The target is the Mth938-like domain-containing protein from Clostridia.

Target sequence: MVREVRYCFWGKLNVGGSVYDRDVVLMGDEVAPWPREKSHVVSTRDLERVLQYRPELLIFGTGFGERMEVPEEVQRTLTARGISTLVLPTQQACIHYNHHLGRRKVAACLHLFC

Starting minibinder sequence: NELEEIADEFSENPIGPNISKKEFDALSKKYGVDLSKYLEKLREADSLSALDELEKEVKKLPPKARRAFLRVIRRRKKKLQ

Predicted structure:
């Protein structure tokens, strides 16, 4: 079942009719909590679930203040595993996720806050 | 008014407005409305019946917020008819 993002604005995300108010990872028809070791810096340990999912494309939503950083070494790790990445403001991340849904094996790690 | 513009943008952009917590809080205070709550309600109302109920709720809001949401709700009702 395809679970598209229906809307997303600061602190609110609707995927497939269900509403979330925390950072999430979207993996096929699963929406999972996405806690991070550091609030605004992604590490490879923050990506364990999505790496097990093995997407072709991983999209990062950096928030509505664009404060979440995806360090270059994390991006290099993803590239080494054959995973394409997009790092975008969360509104745009949702638009791109919906575009690729059903076309590629896509996942998204979404920061819903600053 | 900025509230009407944001509600209109949200009605036109299926994902939602690209505004920060600071902007949400400022607008919520200025217009006396829980902006996040009513934007969510607007997007989740997907039938004429749901929009009728939401219209009743927004009529209780302060005048500028009420006017903004009523215009967007009525526009959406026309699309569903």
């Amino acid at each position: 079942m395809v679970r598209e993002v229906r809307y997303c604005f600061w602190g609110k995300l609707n995927v497939g009719g269900s509403v979330y108010d925390r950072d999430v990872v979207l993996m096929g028809d699963e929406v999972a909590p996405w806690p991070r070791e550091k609030s605004h810096v992604v590490s490879t340990r923050d990506l364990e679930r999505v790496l097990q999912y093995r997407p072709e494309l991983l999209i990062f939503g950096t928030g509505f203040g664009e404060r979440m950083e995806v360090p270059e070494e994390v991006q290099r790790t993803l590239t080494a595993r054959g995973i394409s990445t997009l790092v975008l403001p969360t509104q745009q991340a949702c638009i791109h996720y919906n575009h690729h849904l059903g076309r590629r094996k896509v996942a998204a790690c979404l920061h819903l806050f600053c | 008014n900025e509230l009407e513009e944001i509600a209109d943008e949200f009605s036109e952009n299926p994902i939602g407005p690209n505004i920060s917590k600071k902007e949400f809080d400022a607008l919520s205070k200025k217009y006396g409305v829980d902006l996040s709550k009513y934007l969510e309600k607007l997007r989740e109302a997907d039938s004429l019946s749901a929009l009728d109920e939401l219209e009743k709720e927004v009529k209780k809001l302060p005048p500028k917020a009420r006017r903004a949401f009523l215009r967007v709700i009525r526009r959406r009702k026309k699309k569903l008819q």

All structures and outcomes here are computed predictions, with nothing measured in a laboratory.

The binder mutation R43→F, in helix 3, is predicted to improve binding. Arginine hydrogen-bonds to the backbone of target R6 and rests against Y7, whereas phenylalanine lies against both Y7 and F9. Joining these aromatic rings plausibly outweighs losing the hydrogen bond and some packing by binder F10 and I15. This variant becomes the incumbent, the design on which further mutations are made.

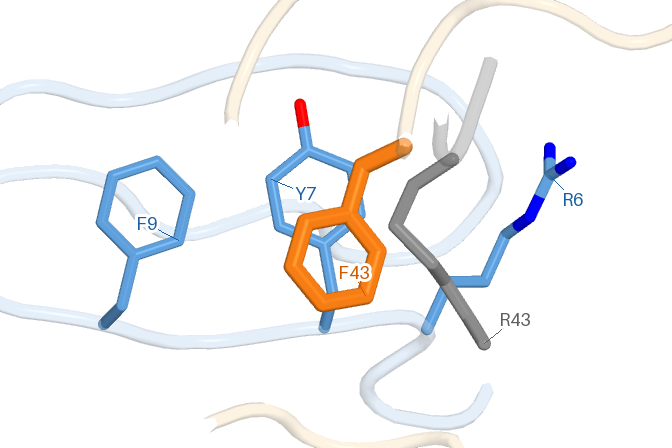
R43→F beside target R6, Y7 and F9, with the old side chain gray, the new one orange and target residues blue. The close-ups each come from a single predicted structure, whose polar contacts are dashed; the discussion ignores those that don't recur across predictions.

With E40→Q + E44→M, also in helix 3, predicted affinity decreases. Glutamine touches target Y7, F9 and K12 but cannot keep the salt bridge to K12, and methionine gives up hydrogen bonds to target Y7 and N14. Either polar loss could be responsible, and neither mutation is kept.

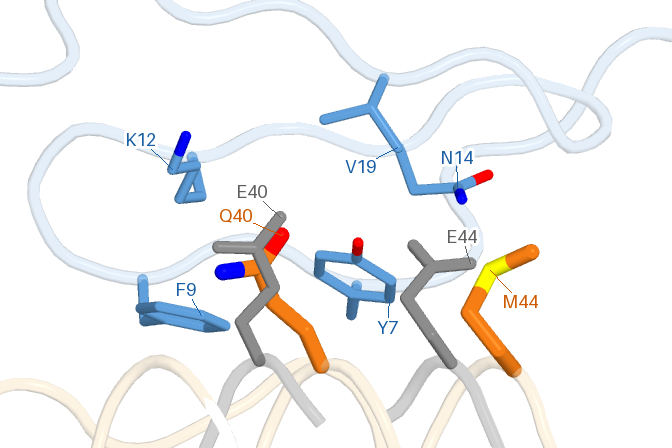
E40→Q + E44→M with target Y7, F9, K12, N14 and V19.

The loop mutation N13→F is expected to hurt. Asparagine only grazes target Q91 and I95, and phenylalanine finds no lasting contact, so the added hydrophobic surface seems to go unused.

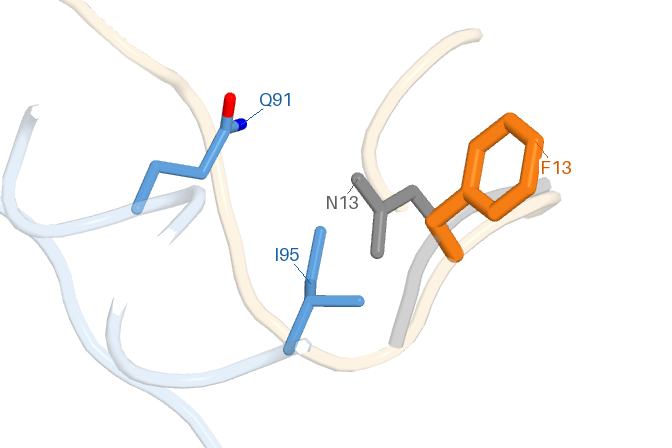
N13→F near target Q91 and I95.

K21→N + E40→L is expected to reduce affinity sharply. In the incumbent, K21 of helix 2 lies against target W10, while E40 pairs with target K12. The variant has no reliably modelled binding position. The shorter side chain at 21, the missing charge at 40, or both may be the cause.

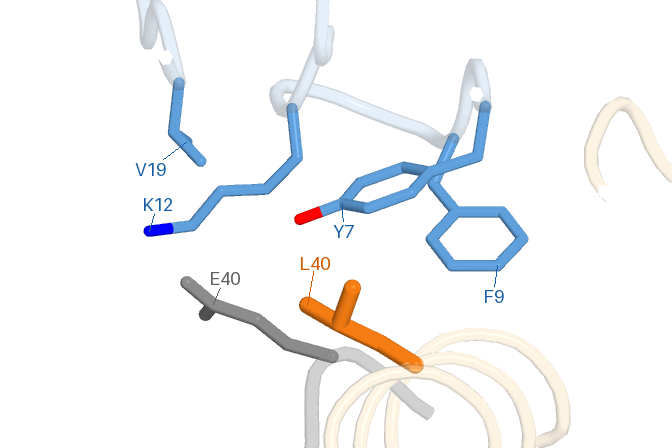
E40→L with target Y7, F9, K12 and V19.

A variant with S20→A, in the loop before helix 2, is predicted to bind worse. Both side chains merely brush target W10 and F64. Binder E40 loses its packing against target K12, but the contacts at position 20 do not explain the decline.

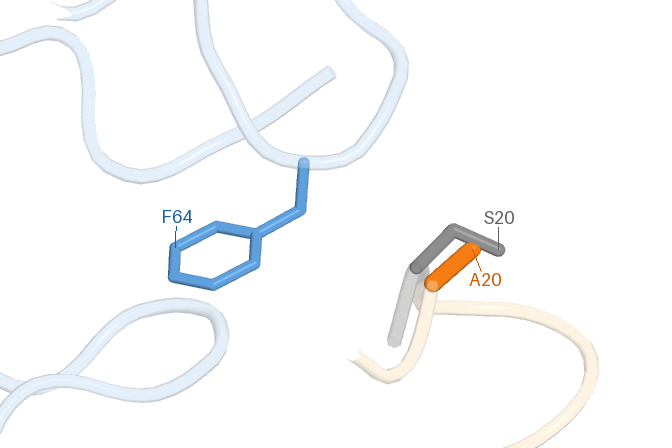
S20→A near target F64.

Predicted affinity decreases steeply with I15→V + E44→R. In the loop, valine retains the backbone hydrogen bond to target C8 and contact with C94 and I95, but no longer reaches V5. Arginine loses the hydrogen bonds to target Y7 and N14, and binder F43 parts from target F9. Weakening two patches at once may account for the size of the effect.

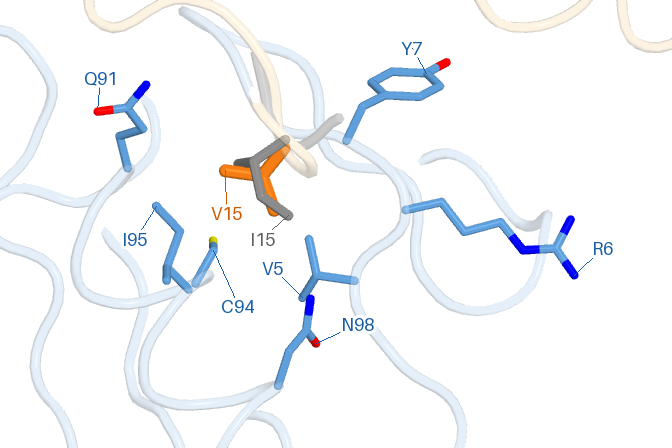
I15→V among target V5, R6, Y7, Q91, C94, I95 and N98.

L39→R, in helix 3, is predicted to impair binding severely. Leucine sits against target F9, and with arginine the binder cannot be placed with confidence. A charged group is probably a poor partner for this nonpolar surface.

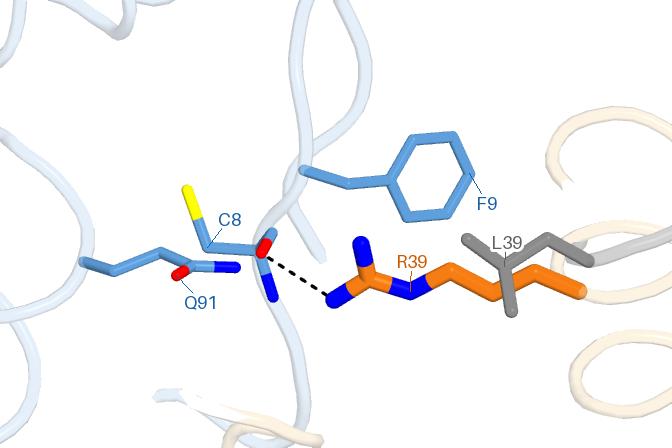
L39→R with target C8, F9 and Q91.

The pair I15→V + F43→L is expected to reduce affinity. Valine again loses target V5, while leucine still meets target Y7 and F9. Both replacements are hydrophobic but smaller and may fill the interface less completely, though their effects cannot be separated.

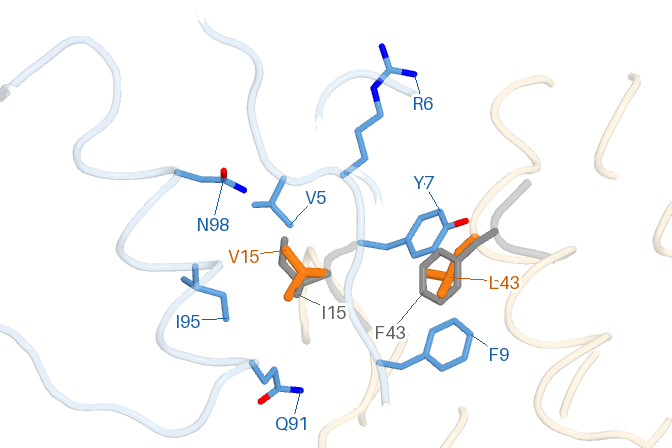
I15→V + F43→L with target V5, R6, Y7, F9, Q91, I95 and N98.

With L39→G, the design is predicted to bind far worse. Glycine removes the side chain that covers target F9, and no dependable complex emerges. It may also destabilize helix 3. Taken with the arginine variant, this suggests that position 39 needs nonpolar bulk.

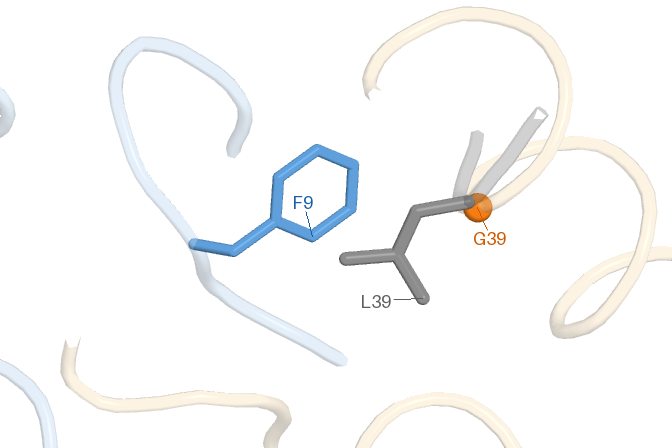
L39→G beside target F9.

G16→I + N18→F, both in the loop, is expected to hurt greatly. In the incumbent, the G16 backbone hydrogen-bonds to target Q91, and N18 rests against that same residue. Isoleucine instead touches target F9 and takes over the backbone bond to target C8 from binder I15, while phenylalanine has no stable partner. Binder P17 and F43 both lose target F9, suggesting that the bulkier loop settles in a less favorable arrangement.

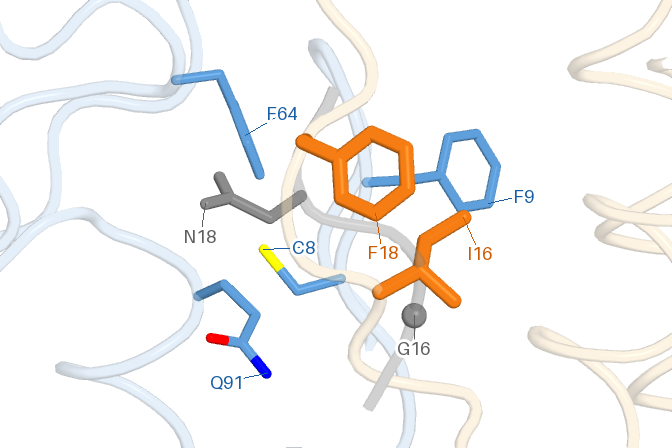
G16→I + N18→F with target C8, F9, F64 and Q91.

E9→Q + I19→G is predicted to impair binding. Position 9, in helix 1, loses a faint contact with target Q91, and loop position 19 only skims target W10 and F64 before and after. The cost may be indirect, perhaps through a looser loop: binder F24 loses target W10, and binder E44 loses its hydrogen bond to target N14.

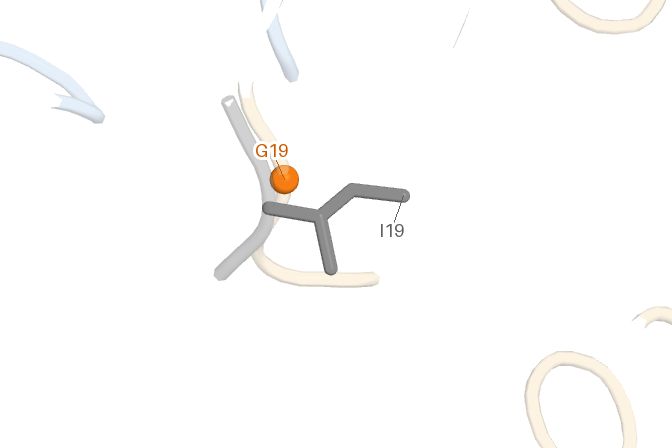
I19→G, with no target residue close enough to be drawn.

For F24→P + L39→M, predicted affinity decreases. Binder F24 contacts target F9 and W10, but proline keeps only W10, and binder K21 loses that tryptophan. Methionine preserves the contact with target F9, although binder E40 and E44 each lose an interaction. Proline may distort helix 2, or methionine may fit less snugly than leucine.

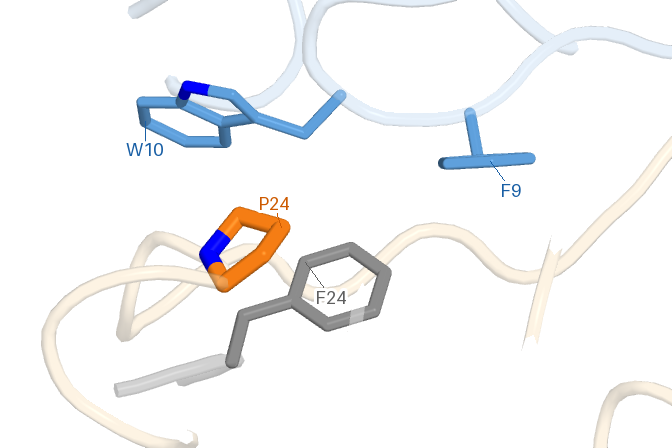
F24→P beside target F9 and W10.

N18→R + E40→W is expected to reduce affinity greatly. It replaces the asparagine lying against target Q91 and the glutamate paired with target K12, and the binding mode becomes uncertain. The lost salt bridge is a plausible cause, but either larger side chain could also crowd the interface. The incumbent still carries only R43→F.

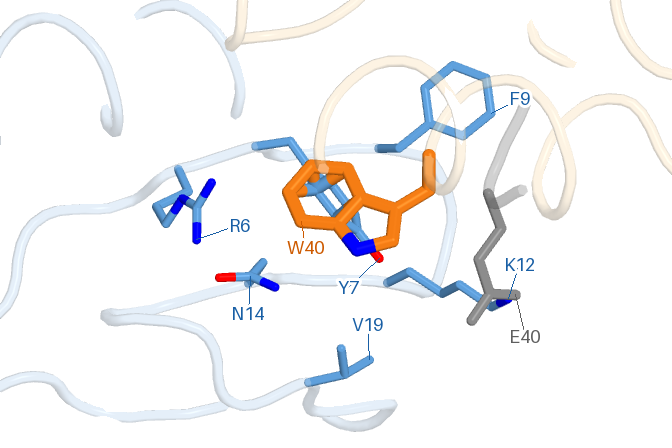
E40→W among target R6, Y7, F9, K12, N14 and V19.

With F24→M + D46→E, predicted affinity increases. Methionine touches target F9 and W10 more lightly than phenylalanine does. In the loop after helix 3, aspartate has no lasting target contact, whereas glutamate, one methylene longer, forms a salt bridge with target R6. That reach is an attractive explanation, although neither mutation is tested alone. Both pass into the new incumbent.

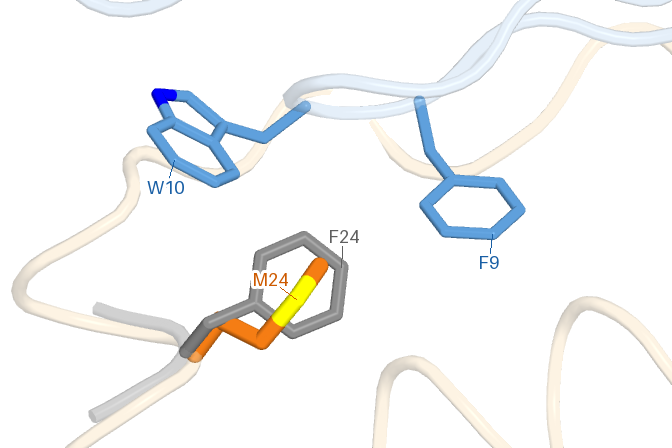
F24→M beside target F9 and W10.

The loop mutation P17→L is predicted to impair binding. Proline rests on target F9, while leucine makes only glancing contacts with target C8, F9, F64 and Q91. Binder I15 loses its backbone bond to target C8 and its contact with C94, and binder F43 loses target F9. New packing by binder F10 and P14 apparently fails to compensate, and the incumbent stands.

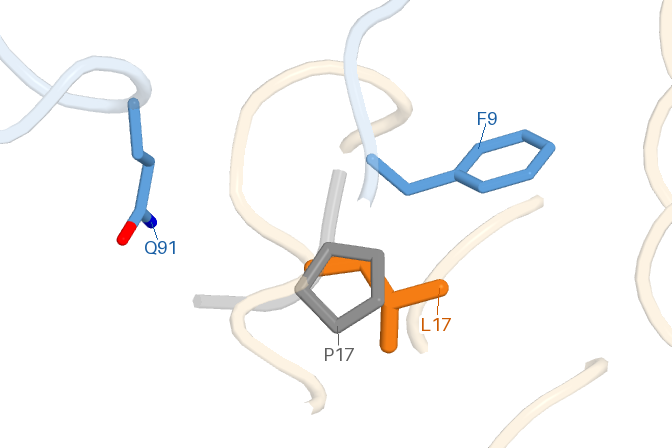
P17→L near target F9 and Q91.

Predicted affinity decreases sharply with E40→K. Lysine still touches target K12, but like charges now replace the salt bridge, and binder E44 loses its hydrogen bond to target N14. A new hydrogen bond from binder E9 to target Q91 does not offset this. The single mutation gives the clearest evidence that position 40 favors a negative charge.

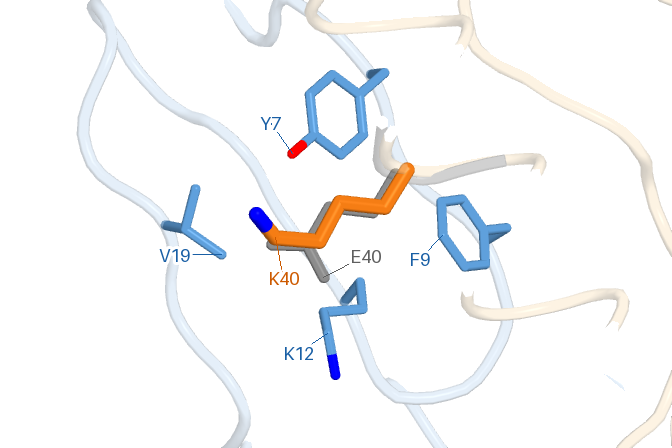
E40→K with target Y7, F9, K12 and V19.

P17→L + E23→L is expected to enhance affinity. L17 again gives up target F9, while binder F10 gains target Y7 and F9 and binder P14 gains Y7. The loop loses its backbone hydrogen bonds to target C8 and Q91. Since P17→L alone is predicted to hurt the same incumbent, E23→L makes the difference in this pairing. Yet position 23, in helix 2, has no persistent target contact in either form, so the contacts leave its effect unexplained. Both mutations are kept.

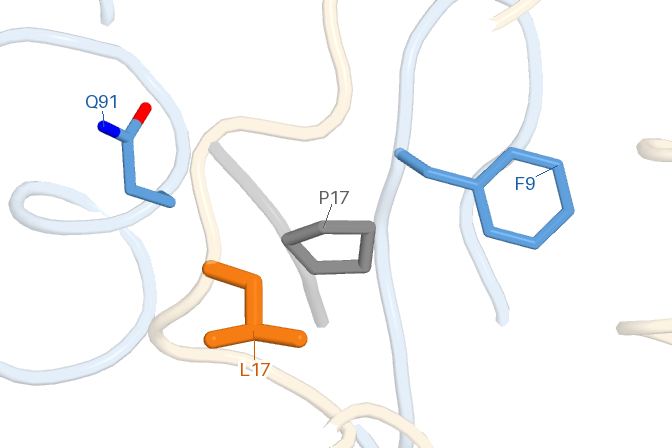
P17→L, made together with E23→L, near target F9 and Q91.

The best design overall carries P17→L + E23→L + F24→M + R43→F + D46→E. It is predicted to bind far better than the starting design, with a confidently modelled interface.

Final sequence: NELEEIADEFSENPIGLNISKKLMDALSKKYGVDLSKYLEKLFEAESLSALDELEKEVKKLPPKARRAFLRVIRRRKKKLQ

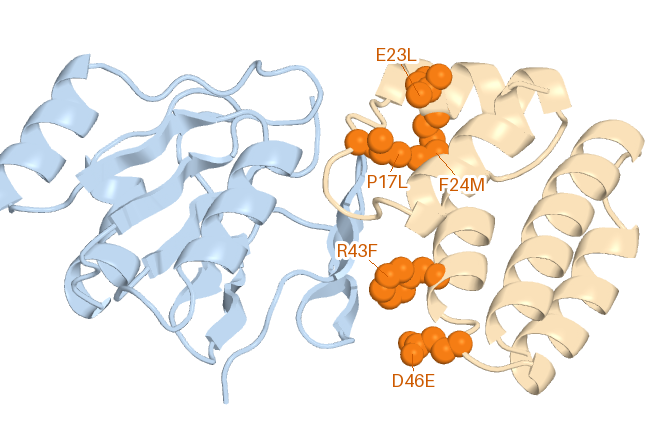
The final complex, with the target pale blue, the binder pale orange and side chains that differ from the start as orange spheres.

The predictions favor a binder that covers target Y7 and F9 with nonpolar side chains. In the final design, binder F10, P14, I15 and F43 meet Y7, while binder F10, I19, M24 and L39 meet F9. Single mutations most clearly support leucine at 39 and phenylalanine at 43. Binder I15 also reaches target C8 and I95, and binder N18 lies against target Q91. Target W10 is held by the side chain of binder K21 and a backbone hydrogen bond from binder I19.

Around this patch, the predictions favor glutamates that can reach the target's basic residues: binder E40 for K12 and, less certainly, binder E46 for R6. They disfavor a positive charge at binder position 40, arginine or glycine at 39, phenylalanine at 13, alanine at 20, and leucine at 17 without leucine at 23. Paired mutations also advise caution about shrinking I15, replacing E44, enlarging G16 or N18, and placing proline in helix 2.